Researcher: The target is a DinB-like domain-containing protein from Gemmataceae, possibly just one domain of it. The site is a mostly helical surface, and the binder is a nanobody, numbered sequentially along its chain.

Target sequence: MTPPKHPAGEHQPNPNPTPESRAACVAQLESLADQLVAAVAGLDADQLGTKYVNWTIRQIIAHLADSHANAFIRFKWALTEDHPTIKAYKQWEWSQLPDGDLDPSLSIPLIAALHARWAYLVKQLRPKDFAKTFLHPEGGKVYTLDSALEMYAWHGRHHTAQITWIRQNRGW

Starting nanobody: EVQLVESGGGLVQAGGSLGLSCSASGLTVSDSYMGWYRQAPGKQREFVARIWILDLIRYADTVKGRFTISRDNAKNTVYLQMNSLKPEDTAVYYCSSVTTSLKLYWGQGTLVTVSS

This is the structural model for those sequences.
Amino acid sequence: MTPPKHPAGEHQPNPNPTPESRAACVAQLESLADQLVAAVAGLDADQLGTKYVNWTIRQIIAHLADSHANAFIRFKWALTEDHPTIKAYKQWEWSQLPDGDLDPSLSIPLIAALHARWAYLVKQLRPKDFAKTFLHPEGGKVYTLDSALEMYAWHGRHHTAQITWIRQNRGW
Amino acid sequence: EVQLVESGGGLVQAGGSLGLSCSASGLTVSDSYMGWYRQAPGKQREFVARIWILDLIRYADTVKGRFTISRDNAKNTVYLQMNSLKPEDTAVYYCSSVTTSLKLYWGQGTLVTVSS
């Protein structure tokens, strides 16, 4: 069966973030590492090498670690500078580096620690801080911290759903 | 070789309590990302609770306030105390470990049945 482009649905921007919607995004960040453990439960080394289109399960999880480390740094730049331009990274080329093949047992604890620290930071922000911005140079897209928080919470769901889709499609 | 062995499952009435144990060998629970997960028939395995270094504890929303994860480092054992049990808590409960040794480990599971 052909893998869907958006197994967890397309990300939909929220034009009116609330304290409740922000808390839901934070909870999603806090839960991601534990959800990834569940998503790979019982898979052996060959199964972890199964691709969702272009990336193996191992690479999907390594990408989450890399992407969300970048995201955390971008949050800090936006909080400490005025509308900074962030550094884009070549996610495909990064995924092809040798650490993209690591067992998830190395990437998952990294995500857990990163997200605990990121969630702590977000919980301390004043409401006005969420309007701070950064510029992504590819495509010239501006993110507020609200829009970035929502996108990265969705991004975690998106990639977790790729793994669970593989399991369902294979009967694993 | 790593082994995780769950025990303490059984049949319990709704509103009752049950304590699960996970005895570990081949790893040190104090240094490991230790978790409890559960799987009902036909469902995907879902997160329940985990404990990590420095007693970094997290619970699934569905069990907060009712379940308590803990460990005894001297016995190399992780526990899950389950209170105020509901029929929807019925599942096979699995102990897990994520270690820096490049593997995710699982126990064999212990069945918990909560009757209404």

Modeller: Every structure, and every gain or loss in binding, is computed rather than measured. The binder's CDR1, CDR2 and framework cover the target stretch from E30 to A41, while its CDRs also reach the helix from S105 to A113.

Researcher: Is R50K, in the binder's CDR2, good or bad for binding?

Modeller: Very bad, by prediction. R50 packs against target D34 and forms a salt bridge with it, and the lysine version has no reliable pose. Lysine keeps the charge, so arginine's reach and broad hydrogen-bonding tip probably matter too. The starting design remains the current lead.

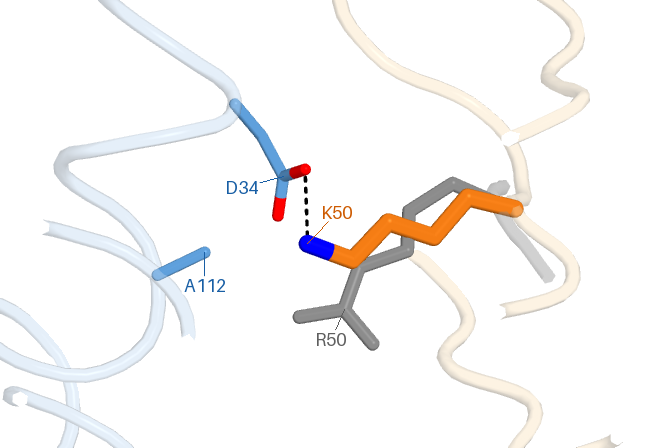
R50K beside target D34 and A112, with the old side chain gray, the new one orange and target residues blue. Only one of the repeated predictions is pictured each time, with dashes for its possible hydrogen bonds; the text counts only contacts that most of the models share.

Researcher: Give a verdict on V29I with Y33W, both in CDR1: tighter, looser or the same?

Modeller: Tighter, as modelled, and this candidate becomes the current lead. Y33 hydrogen-bonds to target D34 and packs against A112. Tryptophan gives up that bond but spreads over target A33, D34, P109 and A112. The wider coverage may help, though the mutations aren't separated. Binder position 29 makes no lasting contact either way.

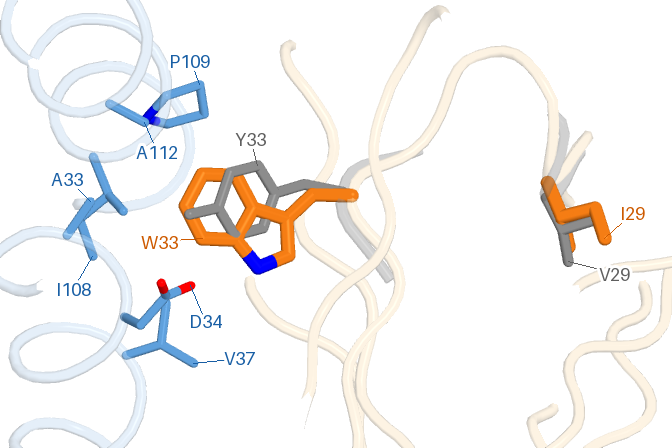
Y33W and V29I, with target A33, D34, P109 and A112.

Researcher: Tighter or looser after W33Y with R58T?

Modeller: Much looser is the prediction, so neither is kept. W33 loses its broad packing, and no dependable pose emerges. R58, in CDR2, normally lies against target E30 and S31, hydrogen-bonds to the E30 backbone and makes a second salt bridge to D34. Tyrosine already sits at 33 in the starting design, so I suspect the short, uncharged threonine.

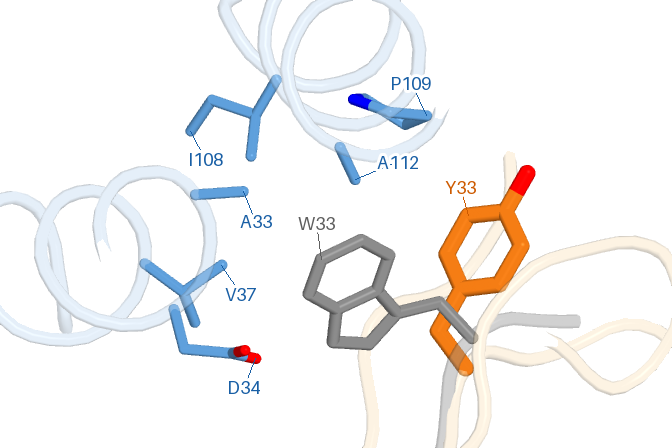
W33Y, with target A33, D34, P109 and A112.

Researcher: What would you expect T99D, in CDR3, to do to binding?

Modeller: Probably strengthen it, and it joins the current lead. T99 has a backbone hydrogen bond to target S105, whereas aspartate holds no steady contact. The contacts don't explain this gain.

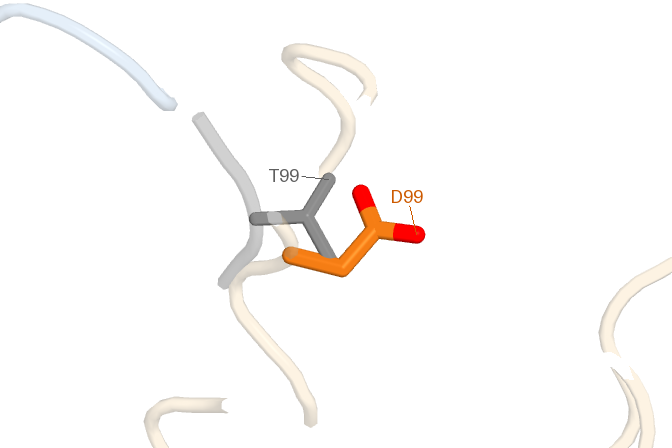
T99D, with no target residue close enough to draw.

Researcher: Are S32A in CDR1 and L54A in CDR2 good or bad?

Modeller: Good, in the prediction, and both carry forward. Neither position holds onto the target before or after, but binder W33 gains packing against target I108. The loops may settle differently, though I can't assign that to either mutation.

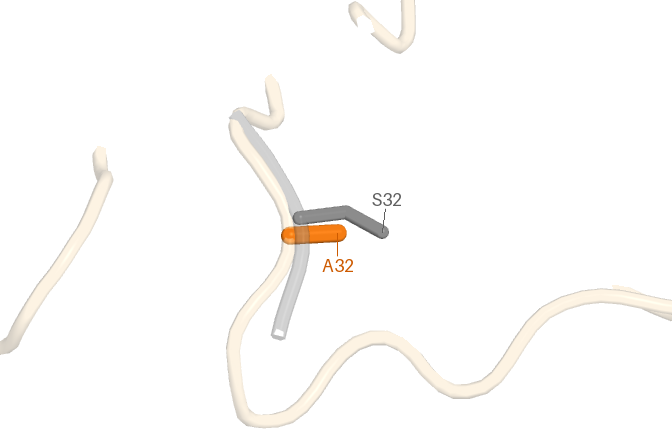
S32A, with no target residue near enough to show.

Researcher: Your verdict on R50G with D99R?

Modeller: Far looser, by computation, and both are dropped. Glycine removes the side chain that pairs with target D34, while arginine reverses the charge at a position that only grazes target S105. The complex can't be placed with confidence. Losing R50 could be enough, given the lysine result.

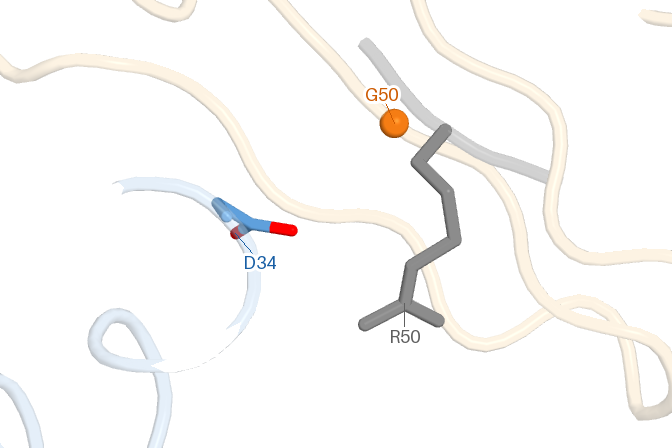
R50G next to target D34.

Researcher: Tighter or looser with W52V, in CDR2?

Modeller: Predicted to be much looser, so W52 stays. Its rings lie across target P109, A112 and A113, and valine makes no consistent contact. Those small nonpolar residues offer a shallow surface that seems to need a large, flat partner.

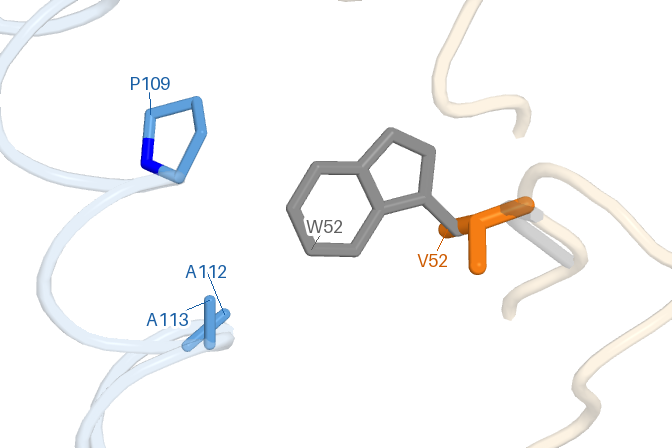
W52V, with target P109, A112 and A113.

Researcher: What should W33Y do to binding when paired with V98I in CDR3?

Modeller: Probably strengthen it, making this candidate the current lead. Returning to tyrosine gives up packing on target I108 and P109, keeps A112 and restores the hydrogen bond to D34. Isoleucine, one carbon larger than valine, keeps target S105 and P109 and adds I108. Binder L104 loses its contact with S105. The pair may work by dividing the job, with I98 covering the nonpolar patch and Y33 serving the aspartate.

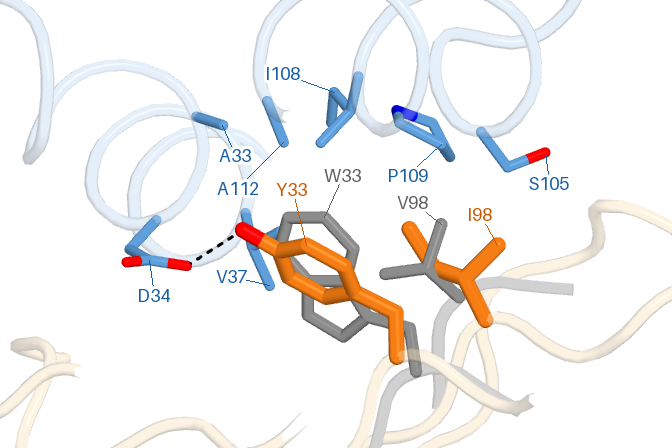
W33Y and V98I, with target D34, S105, I108, P109 and A112.

Researcher: Good or bad: Y33V with L104M?

Modeller: Very bad, as computed, and the current lead stands. Valine has neither Y33's hydroxyl for target D34 nor its ring for A112. In CDR3, flexible methionine replaces a leucine resting on target V37. With no trustworthy pose, I can't divide the blame.

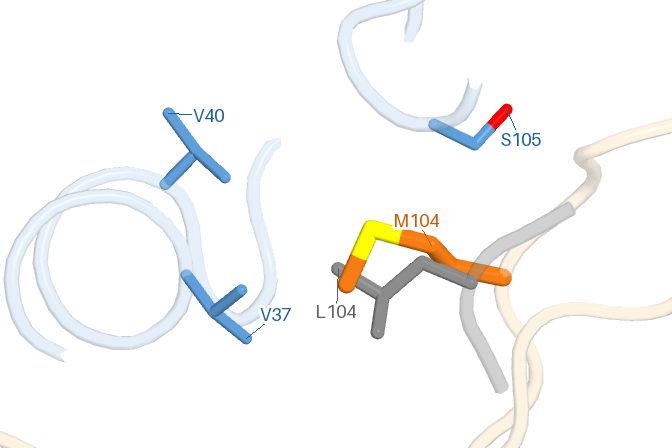
L104M, with target V37, V40 and S105.

Researcher: What is the verdict on S96K with L102I, both in CDR3?

Modeller: Far looser in the model, so neither is adopted. S96 only brushes target V37, and lysine finds no steady partner. L102 packs against target L106 and hydrogen-bonds through its backbone to S105. The binder now sits differently, with I102 against target V40 and S105 and bonded backbone to backbone with G42. A long, charged lysine near V37 might force that shift, but isoleucine's branching could also contribute.

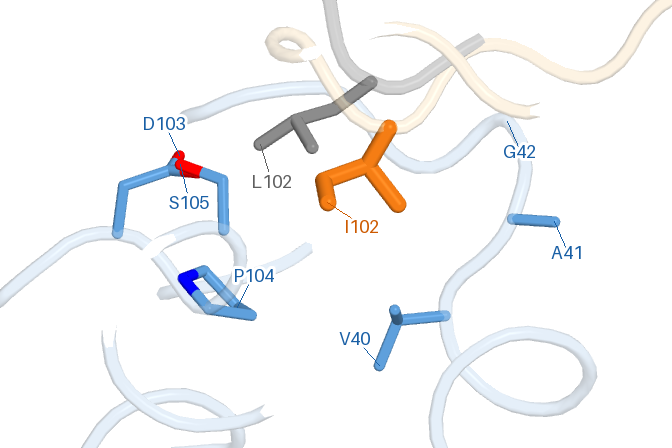
L102I, with the old binder laid onto the new pose near target V40, G42 and S105.

Researcher: Tighter or looser after I98R with L104Y?

Modeller: Much looser, going by the prediction, and both are set aside. I98 fits against target S105, I108 and P109, and L104 against V37. The candidate has no convincing pose. A charge on that largely nonpolar patch, or a bulky ring against V37, could each be responsible.

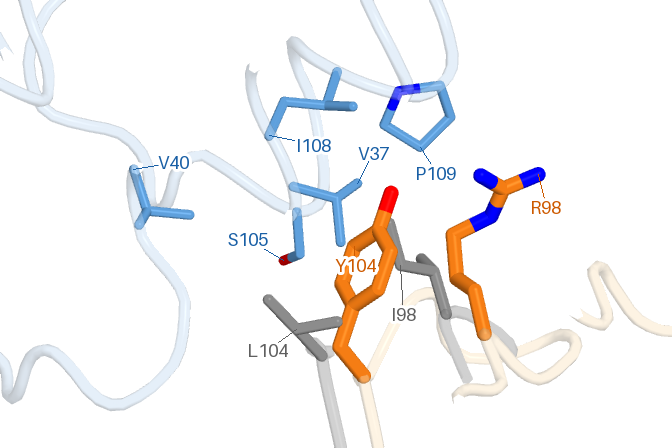
L104Y and I98R, with target V37, S105, I108 and P109.

Researcher: What do you expect from R50V with L102W?

Modeller: Probably much weaker binding, leaving the current lead unchanged. Valine touches target D34 but cannot form R50's salt bridge. Tryptophan keeps leucine's contacts with target S105 and L106 and adds P109. The lost bridge is the likelier cause, since every replacement of R50 so far accompanies a large predicted drop.

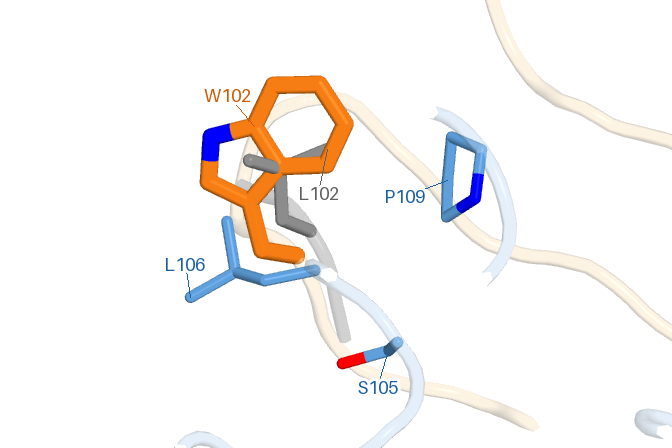
L102W, with target S105, L106 and P109.

Researcher: Is R58F with L102Y good or bad?

Modeller: Bad, by prediction, though less severely, and neither is kept. Phenylalanine still packs against target E30 and S31 but loses the backbone hydrogen bond to E30 and the salt bridge to D34. Binder R50 picks up a bond to that backbone, perhaps softening the loss. Tyrosine at 102 keeps the old contacts and adds target P109, without giving the pair a net gain.

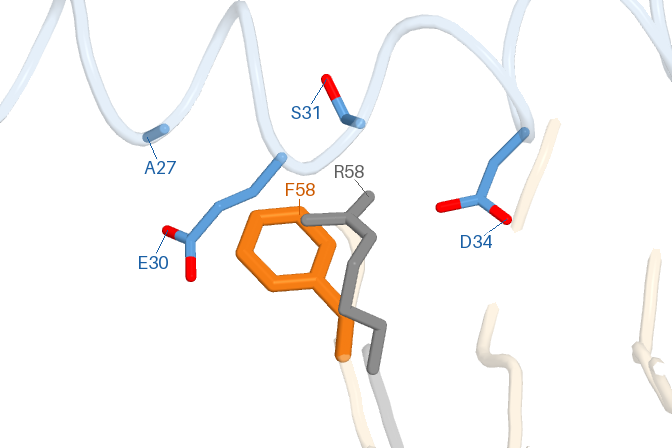
R58F, with target A27, E30, S31 and D34.

Researcher: Give a verdict on Y33S with R58S.

Modeller: Far looser, as modelled, so both are discarded. The serines are probably too short to replace Y33's hydrogen bond and R58's salt bridge to target D34, or their packing on A112, E30 and S31. No credible pose remains.

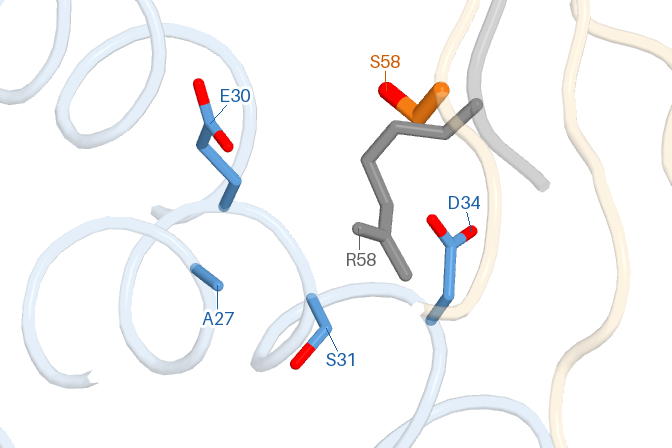
R58S, with target A27, E30, S31 and D34.

Researcher: Tighter or looser after Y33V with R58H?

Modeller: Predicted to be much looser, with no well-defined pose, and the current lead holds. Valine cannot hydrogen-bond to target D34 as Y33 does, and histidine is shorter than R58 and mostly uncharged at neutral pH. Again, two partners of that aspartate change together, so their shares are unknown.

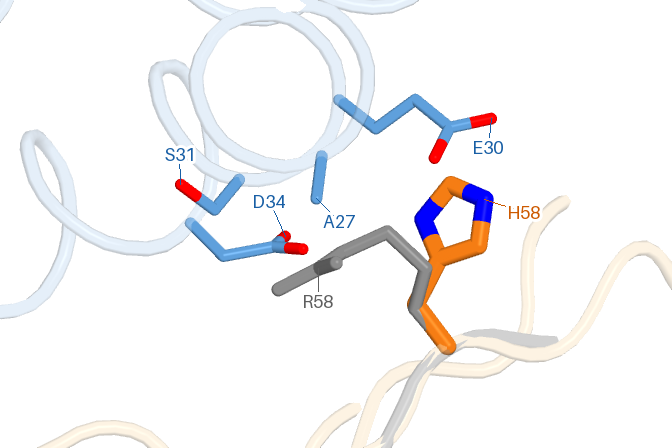
R58H, laid onto the earlier design's pose, with target E30, S31 and D34.

Researcher: Which design comes out best overall?

Modeller: The one carrying V29I, S32A, L54A, V98I and T99D, with tyrosine back at 33. Its predicted binding is far better than the start's, and its modelled interface is confident.

Its sequence: EVQLVESGGGLVQAGGSLGLSCSASGLTISDAYMGWYRQAPGKQREFVARIWIADLIRYADTVKGRFTISRDNAKNTVYLQMNSLKPEDTAVYYCSSIDTSLKLYWGQGTLVTVSS

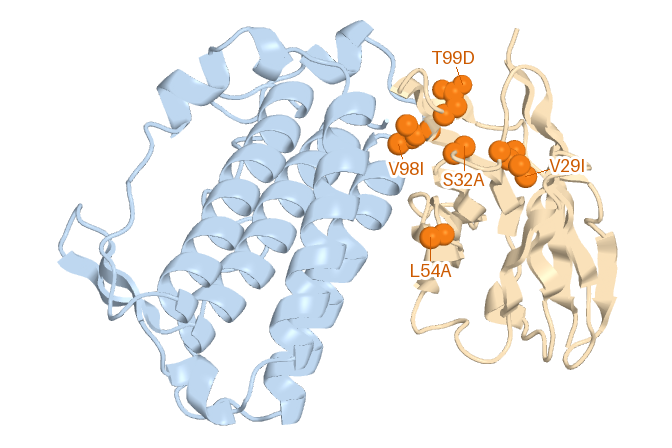
The final complex, with the target pale blue, the binder pale orange and side chains that differ from the start as orange spheres.

Researcher: What does this target want from a binder?

Modeller: The predictions favor surrounding target D34 with arginines at binder positions 50 and 58 and an aromatic at 33, where tyrosine pairs well with I98. On the other helix, they favor W52 over target P109, A112 and A113, nonpolar I98 against I108 and P109, and L102 against L106.

Around target V37, A38 and A41, the best design uses L104 and framework residues Y37, R45 and W106, while its F47 lies against D34. Those framework positions go untested. The gains involving binder positions 29, 32, 54 and 99 have no direct explanation in their own contacts.

The clearest things to avoid are replacing R50, even with lysine, and shrinking W52. With less certainty, because they come from paired mutations, the predictions also disfavor losing R58, small side chains at 33, long positive ones at 96 or 98, and replacing the leucines at 102 and 104.